The target is a bacterial DUF3658 domain-containing protein, possibly just one domain of it.

Target sequence: MTTSEIDDSILSVLGERWKKVARVVVEVAQRTGGTSASQSDNYETISQRIEALVGDGRLEAQGNIKNWRFSEVRRSESGHYKSSQ

Starting antibody Fv, numbered sequentially along its heavy (H:) and light (L:) chains: VH: QVQLQESGPGLVKPSETLSLTCTVSGFSSDDDFVSWIRQPPGKGLEWIGYIFYGGAAVFHSPLKSRVTISVDTSKNQFSLKLSSVTAADTAVYYCAKTESEESEDSPHEFETYYWGQGTLVTVSS VL: DIQMTQSPSSLSASVGDRVTITCRASENIGNELAWYQQKQGKAPKLLLYAAKNLEDGVPSRFSGSGSGTDYTLTISSLQPEDFATYFCQHVDFLGQTFGQGTKLEIK

Backbone model:
């Protein structure tokens, strides 16, 4: 499974609303065919890709992304209207 | 408004598969999930696993080799199957719905839990 | 998996007493913890979520505190209806774990 396939799966479950990283990890693990026997290894691989996408500016994070169990992410670039006057 | 009802056989023979269904009314969001939890008579609560409306599931590690959790979205029904049962699997089985409130400006919190009444499943010859 | 260790396992108290029940997680759980009350023959009832937020309709004599690995449920002045079993639960998308329970009995 390639880095690009993991990244596409992460982006496919995210939008403009904040989502807990732990939820993203579970959803992406399900979509990429991870088994129960390999869940924790797959989770760490996915979390590293989330951190990389935050570092690349594709995702925003709140909380400490290095401690991903307590963090949330969303897509950085969107067509959402800025609420300032 | 949200109501959960467990159903299934109350008696299961050893080595067979325990099969339960949870019917959820008032289900409102893909962000919500349904958990299965059990309580052996006179003992504590044990989480079995949960499933999102979209089908992603997480299982309690000691049980995961015997557990299947699934959803039928056309019927708002959530299923639990537990294979190769023994007397240790005798318990009251609950389904419970957890809602996750969202804010654009703050971390999400797990809020509002709805529980079914529970159903006793006895594993006996 | 995160382990939740709850203490004491049982407790005898009188109406009007202040009661404290503790839960310890095997690792930092970031306040992702709920407290439940369970009366015999009934489903558990949520008291607090996110460690210290009171569920609607729960009396203010119930309060939660703690952070990291150590969490506490306090009942400031015990009432007759508070005799029950109490559970903590770690709530997370990666897994969930209940404490073993604390049976609160009338003295």
């Amino acid at each position: 499974m390639t880095t690009s396939e993991i990244d596409d799966s992460i982006l496919s479950v995210l939008g403009e609303r904040w989502k807990k990283v732990a939820r993203v990890v579970v959803e992406v693990a399900q979509r990429t065919g991870g088994t129960s026997a390999s869940q924790s290894d797959n989770y760490e691989t996915i979390s590293q890709r989330i951190e990389a996408l935050v570092g690349d500016g594709r995702l925003e994070a709140q909380g400490n992304i290095k401690n991903w169990r307590f963090s949330e992410v969303r897509r950085s670039e969107s067509g959402h209207y800025k609420s300032s006057q | 408004q949200v109501q959960l009802q467990e159903s299934g056989p109350g008696l299961v023979k050893p080595s067979e598969t325990l099969s339960l269904t949870c019917t959820v009314s008032g289900f409102s969001s893909d962000d919500d999930f349904v958990s299965w939890i059990r309580q052996p008579p006179g003992k504590g609560l044990e989480w079995i696993g949960y499933i999102f409306y979209g089908g992603a599931a997480v299982f309690h590690s000691p049980l995961k080799s015997r557990v299947t959790i699934s959803v039928d979205t056309s019927k708002n029904q959530f299923s639990l199957k537990l294979s190769s049962v023994t007397a240790a699997d005798t318990a009251v089985y609950y389904c419970a719905k957890t809602e996750s409130e969202e804010s654009e400006d703050s971390p999400h919190e797990f809020e509002t839990y709805y529980w079914g009444q529970g159903t006793l499943v006895t594993v006996s010859s | 998996d995160i382990q939740m260790t709850q203490s004491p396992s049982s407790l005898s108290a009188s109406v009007g007493d202040r009661v404290t029940i503790t839960c310890r997680a095997s690792e930092n759980i970031g306040n992702e913890l709920a407290w439940y009350q369970q009366k015999q023959g009934k489903a558990p009832k949520l008291l607090l979520y996110a460690a210290k937020n009171l569920e609607d309709g729960v009396p203010s004599r119930f309060s939660g505190s703690g952070s990291g690995t150590d969490y506490t449920l306090t009942i400031s002045s015990l009432q007759p209806e508070d005799f029950a079993t109490y559970f903590c639960q770690h709530v997370d998308f990666l897994g969930q774990t209940f404490g073993q329970g604390t049976k609160l009995e009338i003295k």

All structures and binding effects described here are predicted by computation, and none is measured.

## Design 1

The mutations are H:Phe52 to Leu, H:Pro107 to Arg and H:His108 to Asn. The original side chains rest against target Arg23, Glu72 and Lys20, respectively (unprefixed residues always belong to the target).

This design is predicted to bind more tightly and becomes the parent sequence. H:Leu52 only grazes Arg23 and Glu27, H:Arg107 has no lasting contact, and H:Asn108 stays against Lys20. Framework residue H:Lys64 gains packing on Gln39, while H:Asp31 loses its packing on Arg23. These contacts don't clearly explain the gain or single out one mutation.

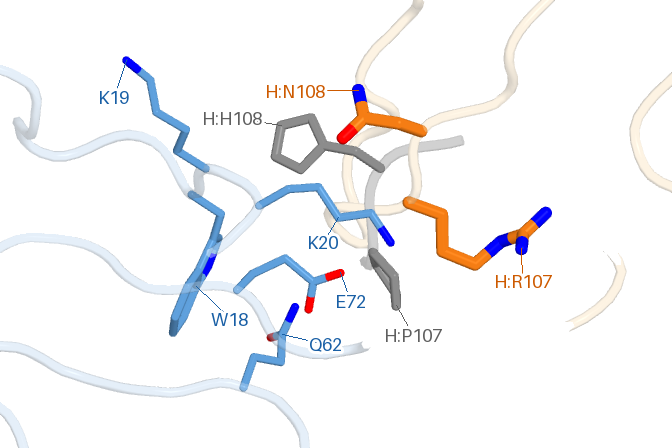
H:His108 to Asn and H:Pro107 to Arg near Trp18, Lys20 and Glu72, with old side chains gray, new ones orange and target residues blue. Only one of the repeated predictions is pictured each time, with dashes for its possible hydrogen bonds; the description keeps to bonds found in a majority of the models.

## Design 2

H:Asn108 to His changes a CDR-H3 contact with Lys20, and L:Phe93 to Ile replaces a CDR-L3 ring lying across Lys20, Ala22 and Arg23.

The pair is predicted to bind far more weakly. The antibody shifts, H:His108 loses touch with the target, and L:Ile93 meets Ala22, Val26 and Trp68. L:Leu94 also leaves Ala22. A branched side chain may substitute poorly for a flat ring against lysine and arginine, though the histidine could contribute.

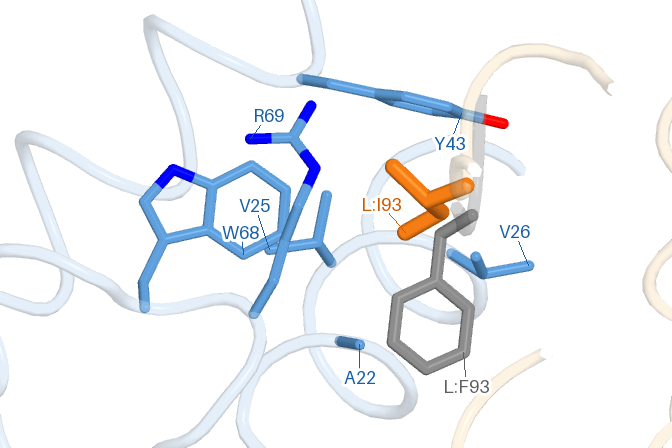
L:Phe93 to Ile near Ala22, Val26 and Trp68, with the parent overlaid on the new pose.

## Design 3

Next come H:Gly55 to Phe, at a CDR-H2 position that skims Gln30, and L:Phe93 to Pro, at the ring covering Lys20, Ala22 and Arg23.

The result is predicted to bind more weakly. H:Phe55 makes a backbone hydrogen bond to Gln30, but L:Pro93 reaches only Ala22 and Arg23, and H:Lys64 loses Ser36 and Gln39. Uncovering Lys20 or constraining the loop with proline could be responsible.

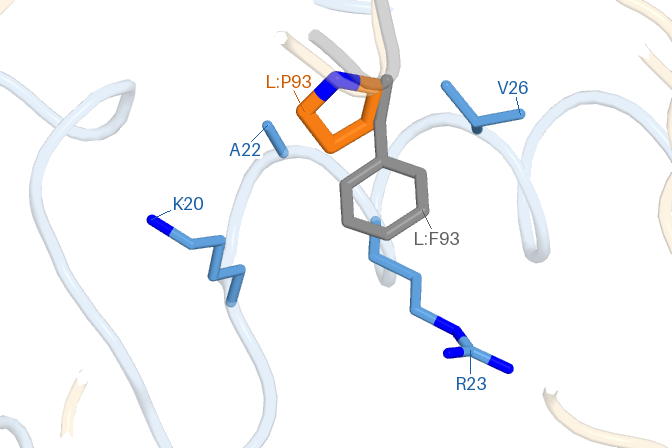
L:Phe93 to Pro beside Lys20, Ala22 and Arg23.

## Design 4

This design combines H:Asp30 to Glu with H:Leu52 to Arg. The CDR-H1 aspartate has a backbone hydrogen bond to Arg23, and the CDR-H2 leucine lightly touches Arg23 and Glu27.

It is predicted to bind more weakly than the parent sequence. In a shifted pose, H:Glu30 makes no stable contact, and H:Arg52 forms a salt bridge with Glu27 while sitting close to Arg23. Repulsion between the arginines and the lost hydrogen bond may outweigh the salt bridges gained here and elsewhere.

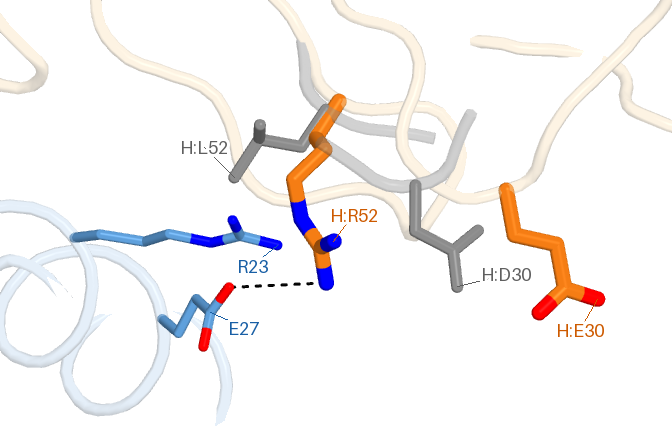
H:Leu52 to Arg and H:Asp30 to Glu, with Arg23 and Glu27.

## Design 5

Three CDR-H2 residues change: H:Ala56 to Glu, H:Val58 to Ser and H:Phe59 to Ser. The alanine sits against Glu27 and Gln30, the valine against Val26, and the phenylalanine brushes Gln39.

This variant is predicted to bind much more weakly, and its placement is too uncertain for contacts to be read. Plausibly, serine removes the nonpolar cover from Val26 while the new glutamate repels Glu27.

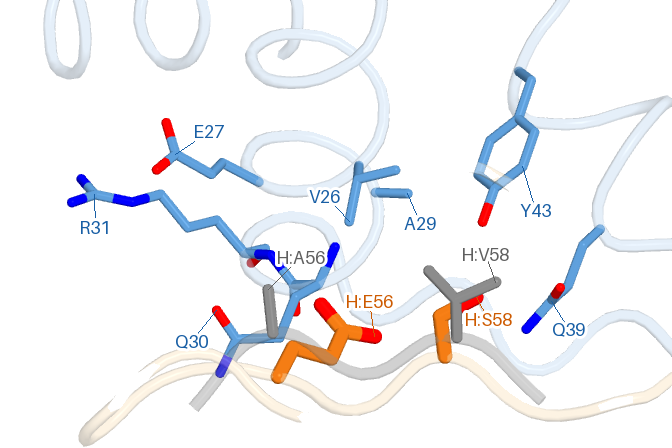
H:Ala56 to Glu and H:Val58 to Ser, laid onto the parent's pose near Val26, Glu27 and Gln30.

## Design 6

In CDR-L1, L:Asn28 to Arg and L:Gly30 to Arg replace two residues that only just reach Phe70.

Predicted binding is about the same, so the parent sequence stays. L:Arg30 now lies against Phe70, while L:Arg28 remains marginal. Arginine can stack on an aromatic ring, but the added contact brings no evident net benefit here.

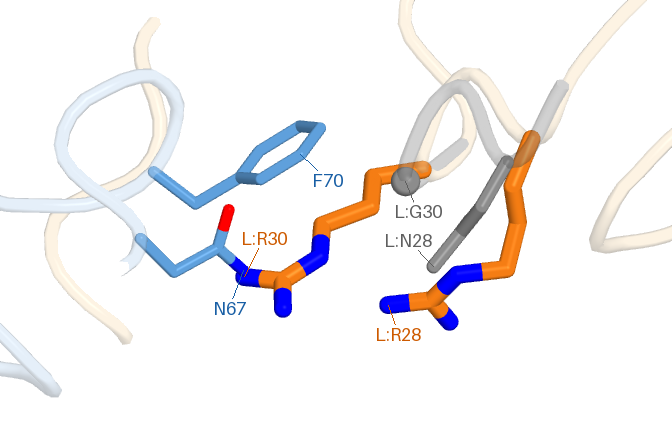
L:Gly30 to Arg and L:Asn28 to Arg near Asn67 and Phe70.

## Design 7

The mutations are H:Phe59 to Val, H:Glu102 to Asp and H:Asn108 to Ser. Beforehand, the first grazes Gln39, the second grazes Trp18 and Lys19, and the third rests on Lys20.

The design is predicted to bind about as tightly as its parent and is not kept. H:Val59 and H:Asp102 have no persistent contacts, while H:Ser108 still meets Lys20. This suggests that the two light contacts are dispensable and that H:108 accepts another small polar residue.

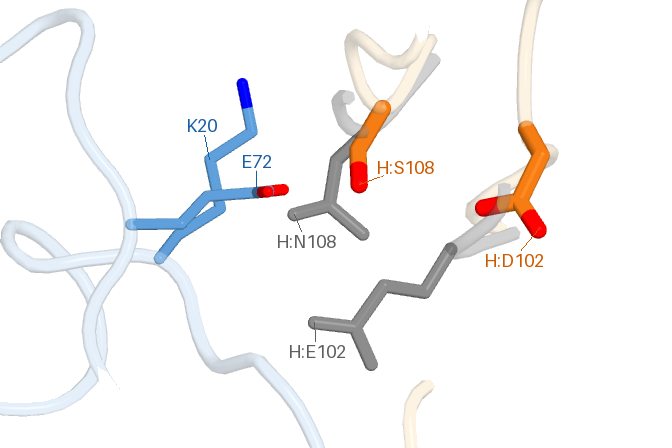
H:Glu102 to Asp and H:Asn108 to Ser near Lys20 and Glu72, with the parent overlaid on the new pose.

## Design 8

H:Gly55 to Asn, at the edge of Gln30, accompanies L:Phe93 to Tyr, on the patch formed by Lys20, Ala22 and Arg23.

Predicted binding hardly moves, and the parent sequence is retained. L:Tyr93 covers the same residues, and H:Asn55 still only skims Gln30. Tyrosine probably fits because it preserves the flat aromatic face.

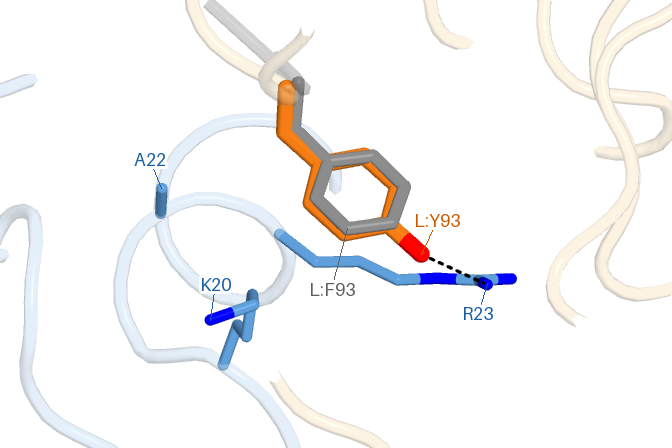
L:Phe93 to Tyr with Lys20, Ala22 and Arg23.

## Design 9

H:Asp31 to Ala replaces a salt-bridge partner of Arg23, and H:Ser106 to Leu replaces a CDR-H3 residue resting on Glu72.

The two together leave predicted binding essentially unchanged and are not carried forward. H:Ala31 scarcely reaches Arg23, whereas H:Leu106 makes a backbone hydrogen bond to Lys20 and leans on Gln62 and Gly63. Either gain and loss cancel, or neither matters much.

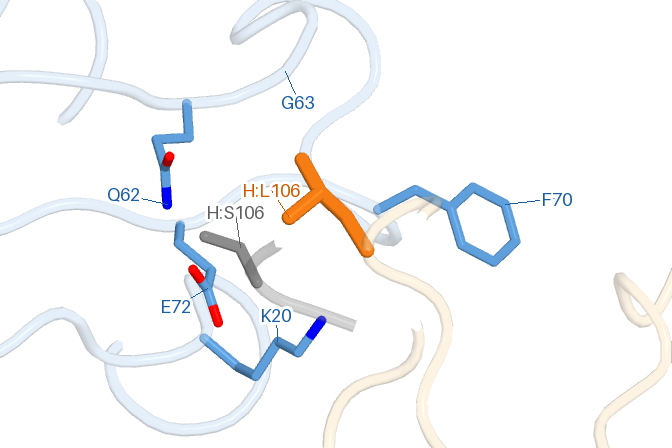
H:Ser106 to Leu near Lys20, Gln62, Gly63 and Glu72, with the parent overlaid on the new pose.

## Design 10

Here the mutations are H:Gly55 to Ile, L:Asn28 to Asp and L:Leu94 to Val. The first two positions lightly touch Gln30 and Phe70, respectively, while the leucine nestles among Ala22, Tyr43, Trp68 and Arg69.

The combination is predicted to bind more weakly. H:Ile55 picks up Glu27 and L:Asp28 stays peripheral, but L:Val94 no longer reaches Ala22. Being a carbon shorter, valine may underfill this largely hydrophobic pocket, although its effect is not isolated.

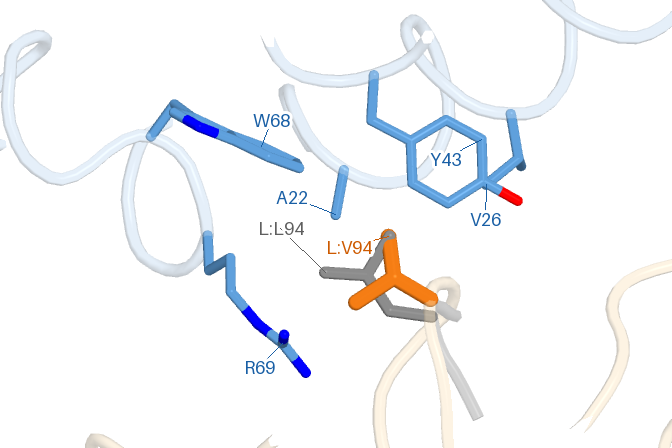
L:Leu94 to Val among Ala22, Tyr43, Trp68 and Arg69.

## Design 11

H:Ser106 to Ala alters the contact with Glu72, and L:Leu94 to Phe alters the occupant of the Ala22, Tyr43, Trp68 and Arg69 pocket.

Compared with the parent sequence, this is predicted to bind more weakly. L:Phe94 adds Val25 and Val26 but gives up Arg69, and H:Ala106 retains only a faint touch on Glu72. The larger ring may sit less comfortably than leucine, though the alanine could share the cost.

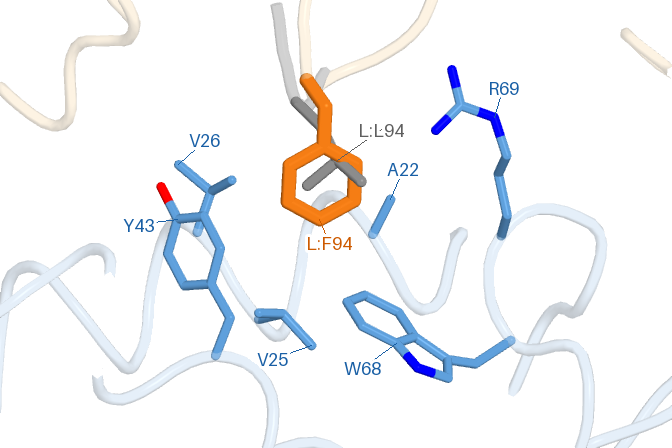
L:Leu94 to Phe among Ala22, Val25, Val26, Tyr43, Trp68 and Arg69.

## Design 12

H:Glu102 to Gln is paired with L:Gly30 to Asn. The glutamate brushes Trp18 and Lys19, and the glycine brushes Phe70.

Predicted to bind more tightly, this design becomes the parent sequence. L:Asn30 settles against Phe70, and H:Gln102 lightly touches Trp18 and Glu72. Removing a negative charge near Glu72 may help. So may the Phe70 contact, but arginine makes it too in design 6 without a net gain, so contact alone is an incomplete explanation.

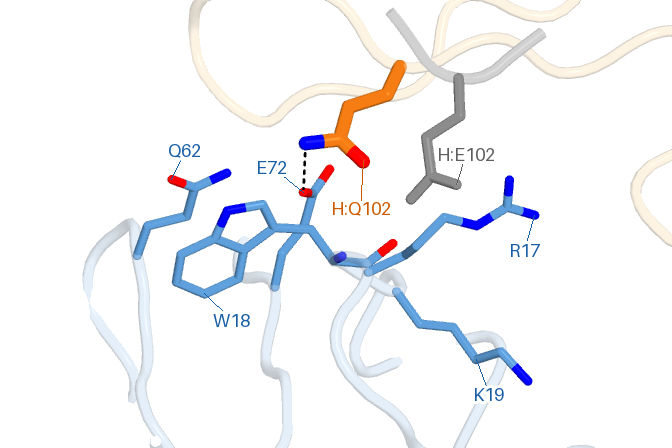
H:Glu102 to Gln near Arg17, Trp18, Lys19 and Glu72.

## Design 13

Both mutations lie in CDR-H3: H:Ser106 to Gly and H:Phe110 to Ile. In the current parent, the serine hydrogen-bonds to Gln62 and rests on Glu72, while the phenylalanine has no regular target partner.

The variant is predicted to bind more tightly and takes over as the parent sequence. H:Gly106 only skims Trp18, Gln62 and Glu72, and H:Ile110 stays unengaged. However, H:Asn108 gains a hydrogen bond to the Trp18 backbone and a backbone hydrogen bond to Lys20. H:Lys64 bonds to Gln39, while H:Asp31 loses its Arg23 salt bridge. The benefit may be indirect, with either mutation letting the loop seat H:Asn108 better.

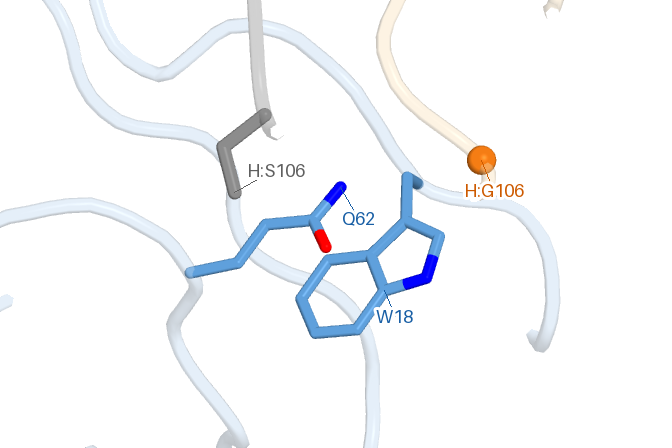
H:Ser106 to Gly near Trp18 and Gln62, with the parent overlaid on the new pose.

## Design 14

H:Tyr113 to Pro changes a CDR-H3 residue without a lasting target contact. L:Phe93 to Asp changes the ring on Lys20, Ala22 and Arg23.

The design is predicted to bind more weakly. L:Asp93 forms salt bridges with Lys20 and Arg23 and still touches Ala22, but H:Asn108 loses its backbone bond to Lys20. Exposed salt bridges may not repay the loss of the ring, although proline could also disturb CDR-H3.

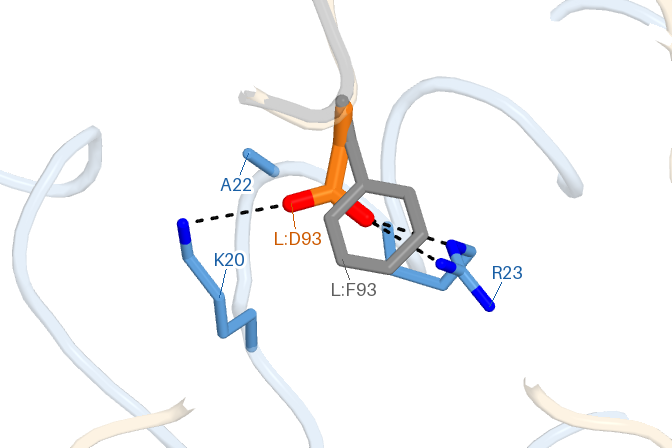
L:Phe93 to Asp beside Lys20, Ala22 and Arg23.

## Design 15

H:Tyr53 to Leu, at a CDR-H2 position with no consistent target partner, comes with L:Phe93 to Asp on the Lys20, Ala22 and Arg23 patch.

This pairing is also predicted to bind more weakly. L:Asp93 touches the whole patch and makes both salt bridges, while H:Leu53 remains unengaged. H:Ala56 loses Val26, and the backbone bond from H:Asn108 to Lys20 disappears again. A different companion mutation with the same outcome points toward the aspartate.

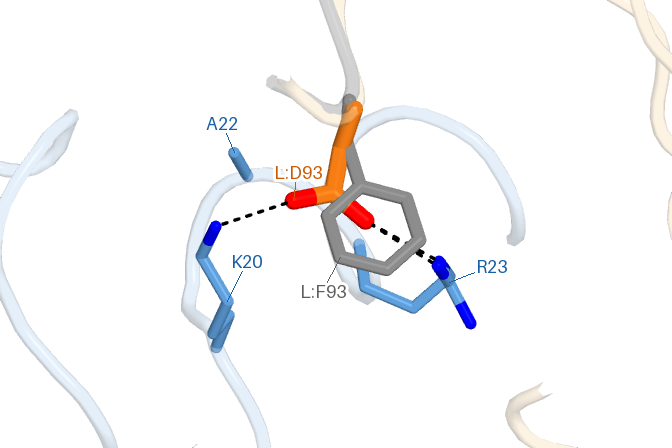
L:Phe93 to Asp, with Lys20, Ala22 and Arg23 drawn.

## Design 16

The mutations are H:Glu101 to Val and L:Phe93 to Asp. The CDR-H3 glutamate holds no stable contact, and the phenylalanine spans Lys20, Ala22 and Arg23.

Once more, the variant is predicted to bind more weakly. H:Val101 finds no partner, and L:Asp93 repeats its packing and salt bridges. H:Asn108 loses the same backbone bond, and H:Asp31 loses a salt bridge to Arg17. Stripping water from a carboxylate is costly, which may explain why matching charges is not enough.

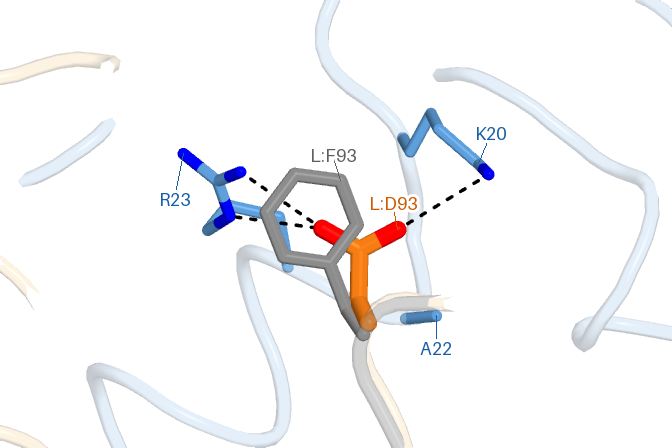
L:Phe93 to Asp near Lys20, Ala22 and Arg23.

## Design 17

This design carries L:Glu32 to Ala, L:Val91 to Leu and L:Phe93 to Asp. The glutamate forms a salt bridge with Lys20 and rests on Phe70, the valine has no sustained contact, and the phenylalanine covers Lys20, Ala22 and Arg23.

It is predicted to bind more weakly. Neither L:Ala32 nor L:Leu91 engages the target, L:Asp93 makes both salt bridges, and H:Asn108 again loses its backbone bond to Lys20. Removing the glutamate may hurt, but L:Asp93 is the likeliest common cause across these four designs, even though it is never tested alone.

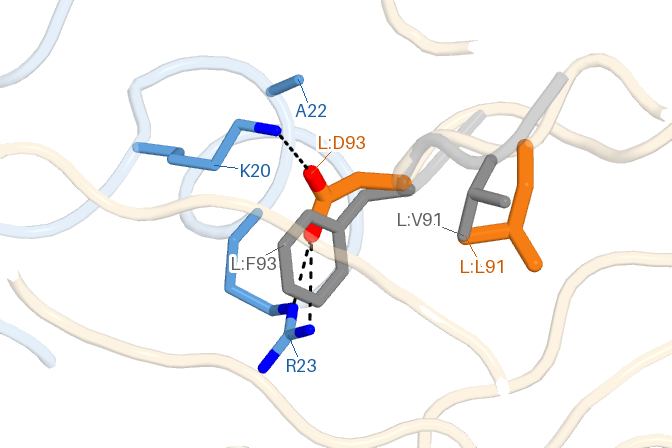
L:Phe93 to Asp and L:Val91 to Leu, with Lys20, Ala22 and Arg23.

## What the predictions favor

Design 13 is the best overall and is predicted to bind far more tightly than the starting antibody. It carries H:Leu52, H:Arg107 and H:Asn108 from design 1, H:Gln102 and L:Asn30 from design 12, and its own H:Gly106 and H:Ile110.

Final sequence: VH: QVQLQESGPGLVKPSETLSLTCTVSGFSSDDDFVSWIRQPPGKGLEWIGYILYGGAAVFHSPLKSRVTISVDTSKNQFSLKLSSVTAADTAVYYCAKTESEQSEDGRNEIETYYWGQGTLVTVSS VL: DIQMTQSPSSLSASVGDRVTITCRASENINNELAWYQQKQGKAPKLLLYAAKNLEDGVPSRFSGSGSGTDYTLTISSLQPEDFATYFCQHVDFLGQTFGQGTKLEIK

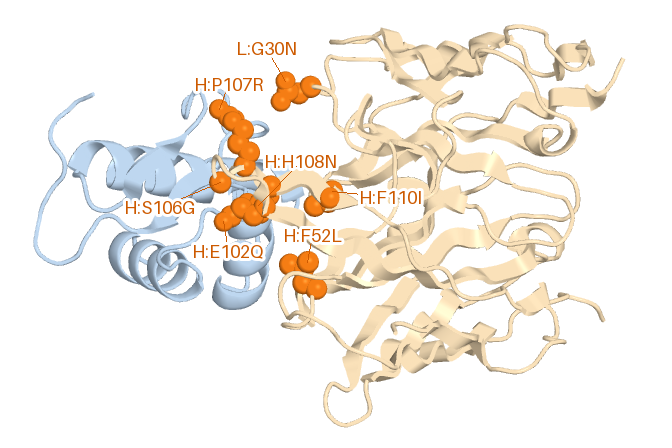
The final complex, with the target pale blue, the binder pale orange and side chains that differ from the start as orange spheres.

Because every design changes several residues, preferences at single positions are inferences. At the core, the predictions favor an aromatic residue at L:93, Phe or Tyr, across Lys20, Ala22 and Arg23, and leucine at L:94 in the pocket lined by Ala22, Tyr43, Trp68 and Arg69. Along the helix from Arg23 to Gln30, they favor modest nonpolar side chains: H:Leu52, H:Ala56 and H:Val58.

The target's loops appear to suit polar partners. The favored arrangement has neutral H:Gln102 and H:Asn108 hydrogen-bonding to the Trp18 backbone, with the asparagine also bonding to Lys20 and Glu72 and a flexible glycine at H:106. L:Glu32 pairs with Lys20 and joins L:Asn28 and L:Asn30 around Phe70.

The predictions argue against Asp, Ile or Pro at L:93, Val or Phe at L:94, arginine at H:52 beside Arg23, and charged or polar replacements made together at H:56 and H:58. On this surface, they favor keeping well-fitted nonpolar packing over trading it for extra salt bridges.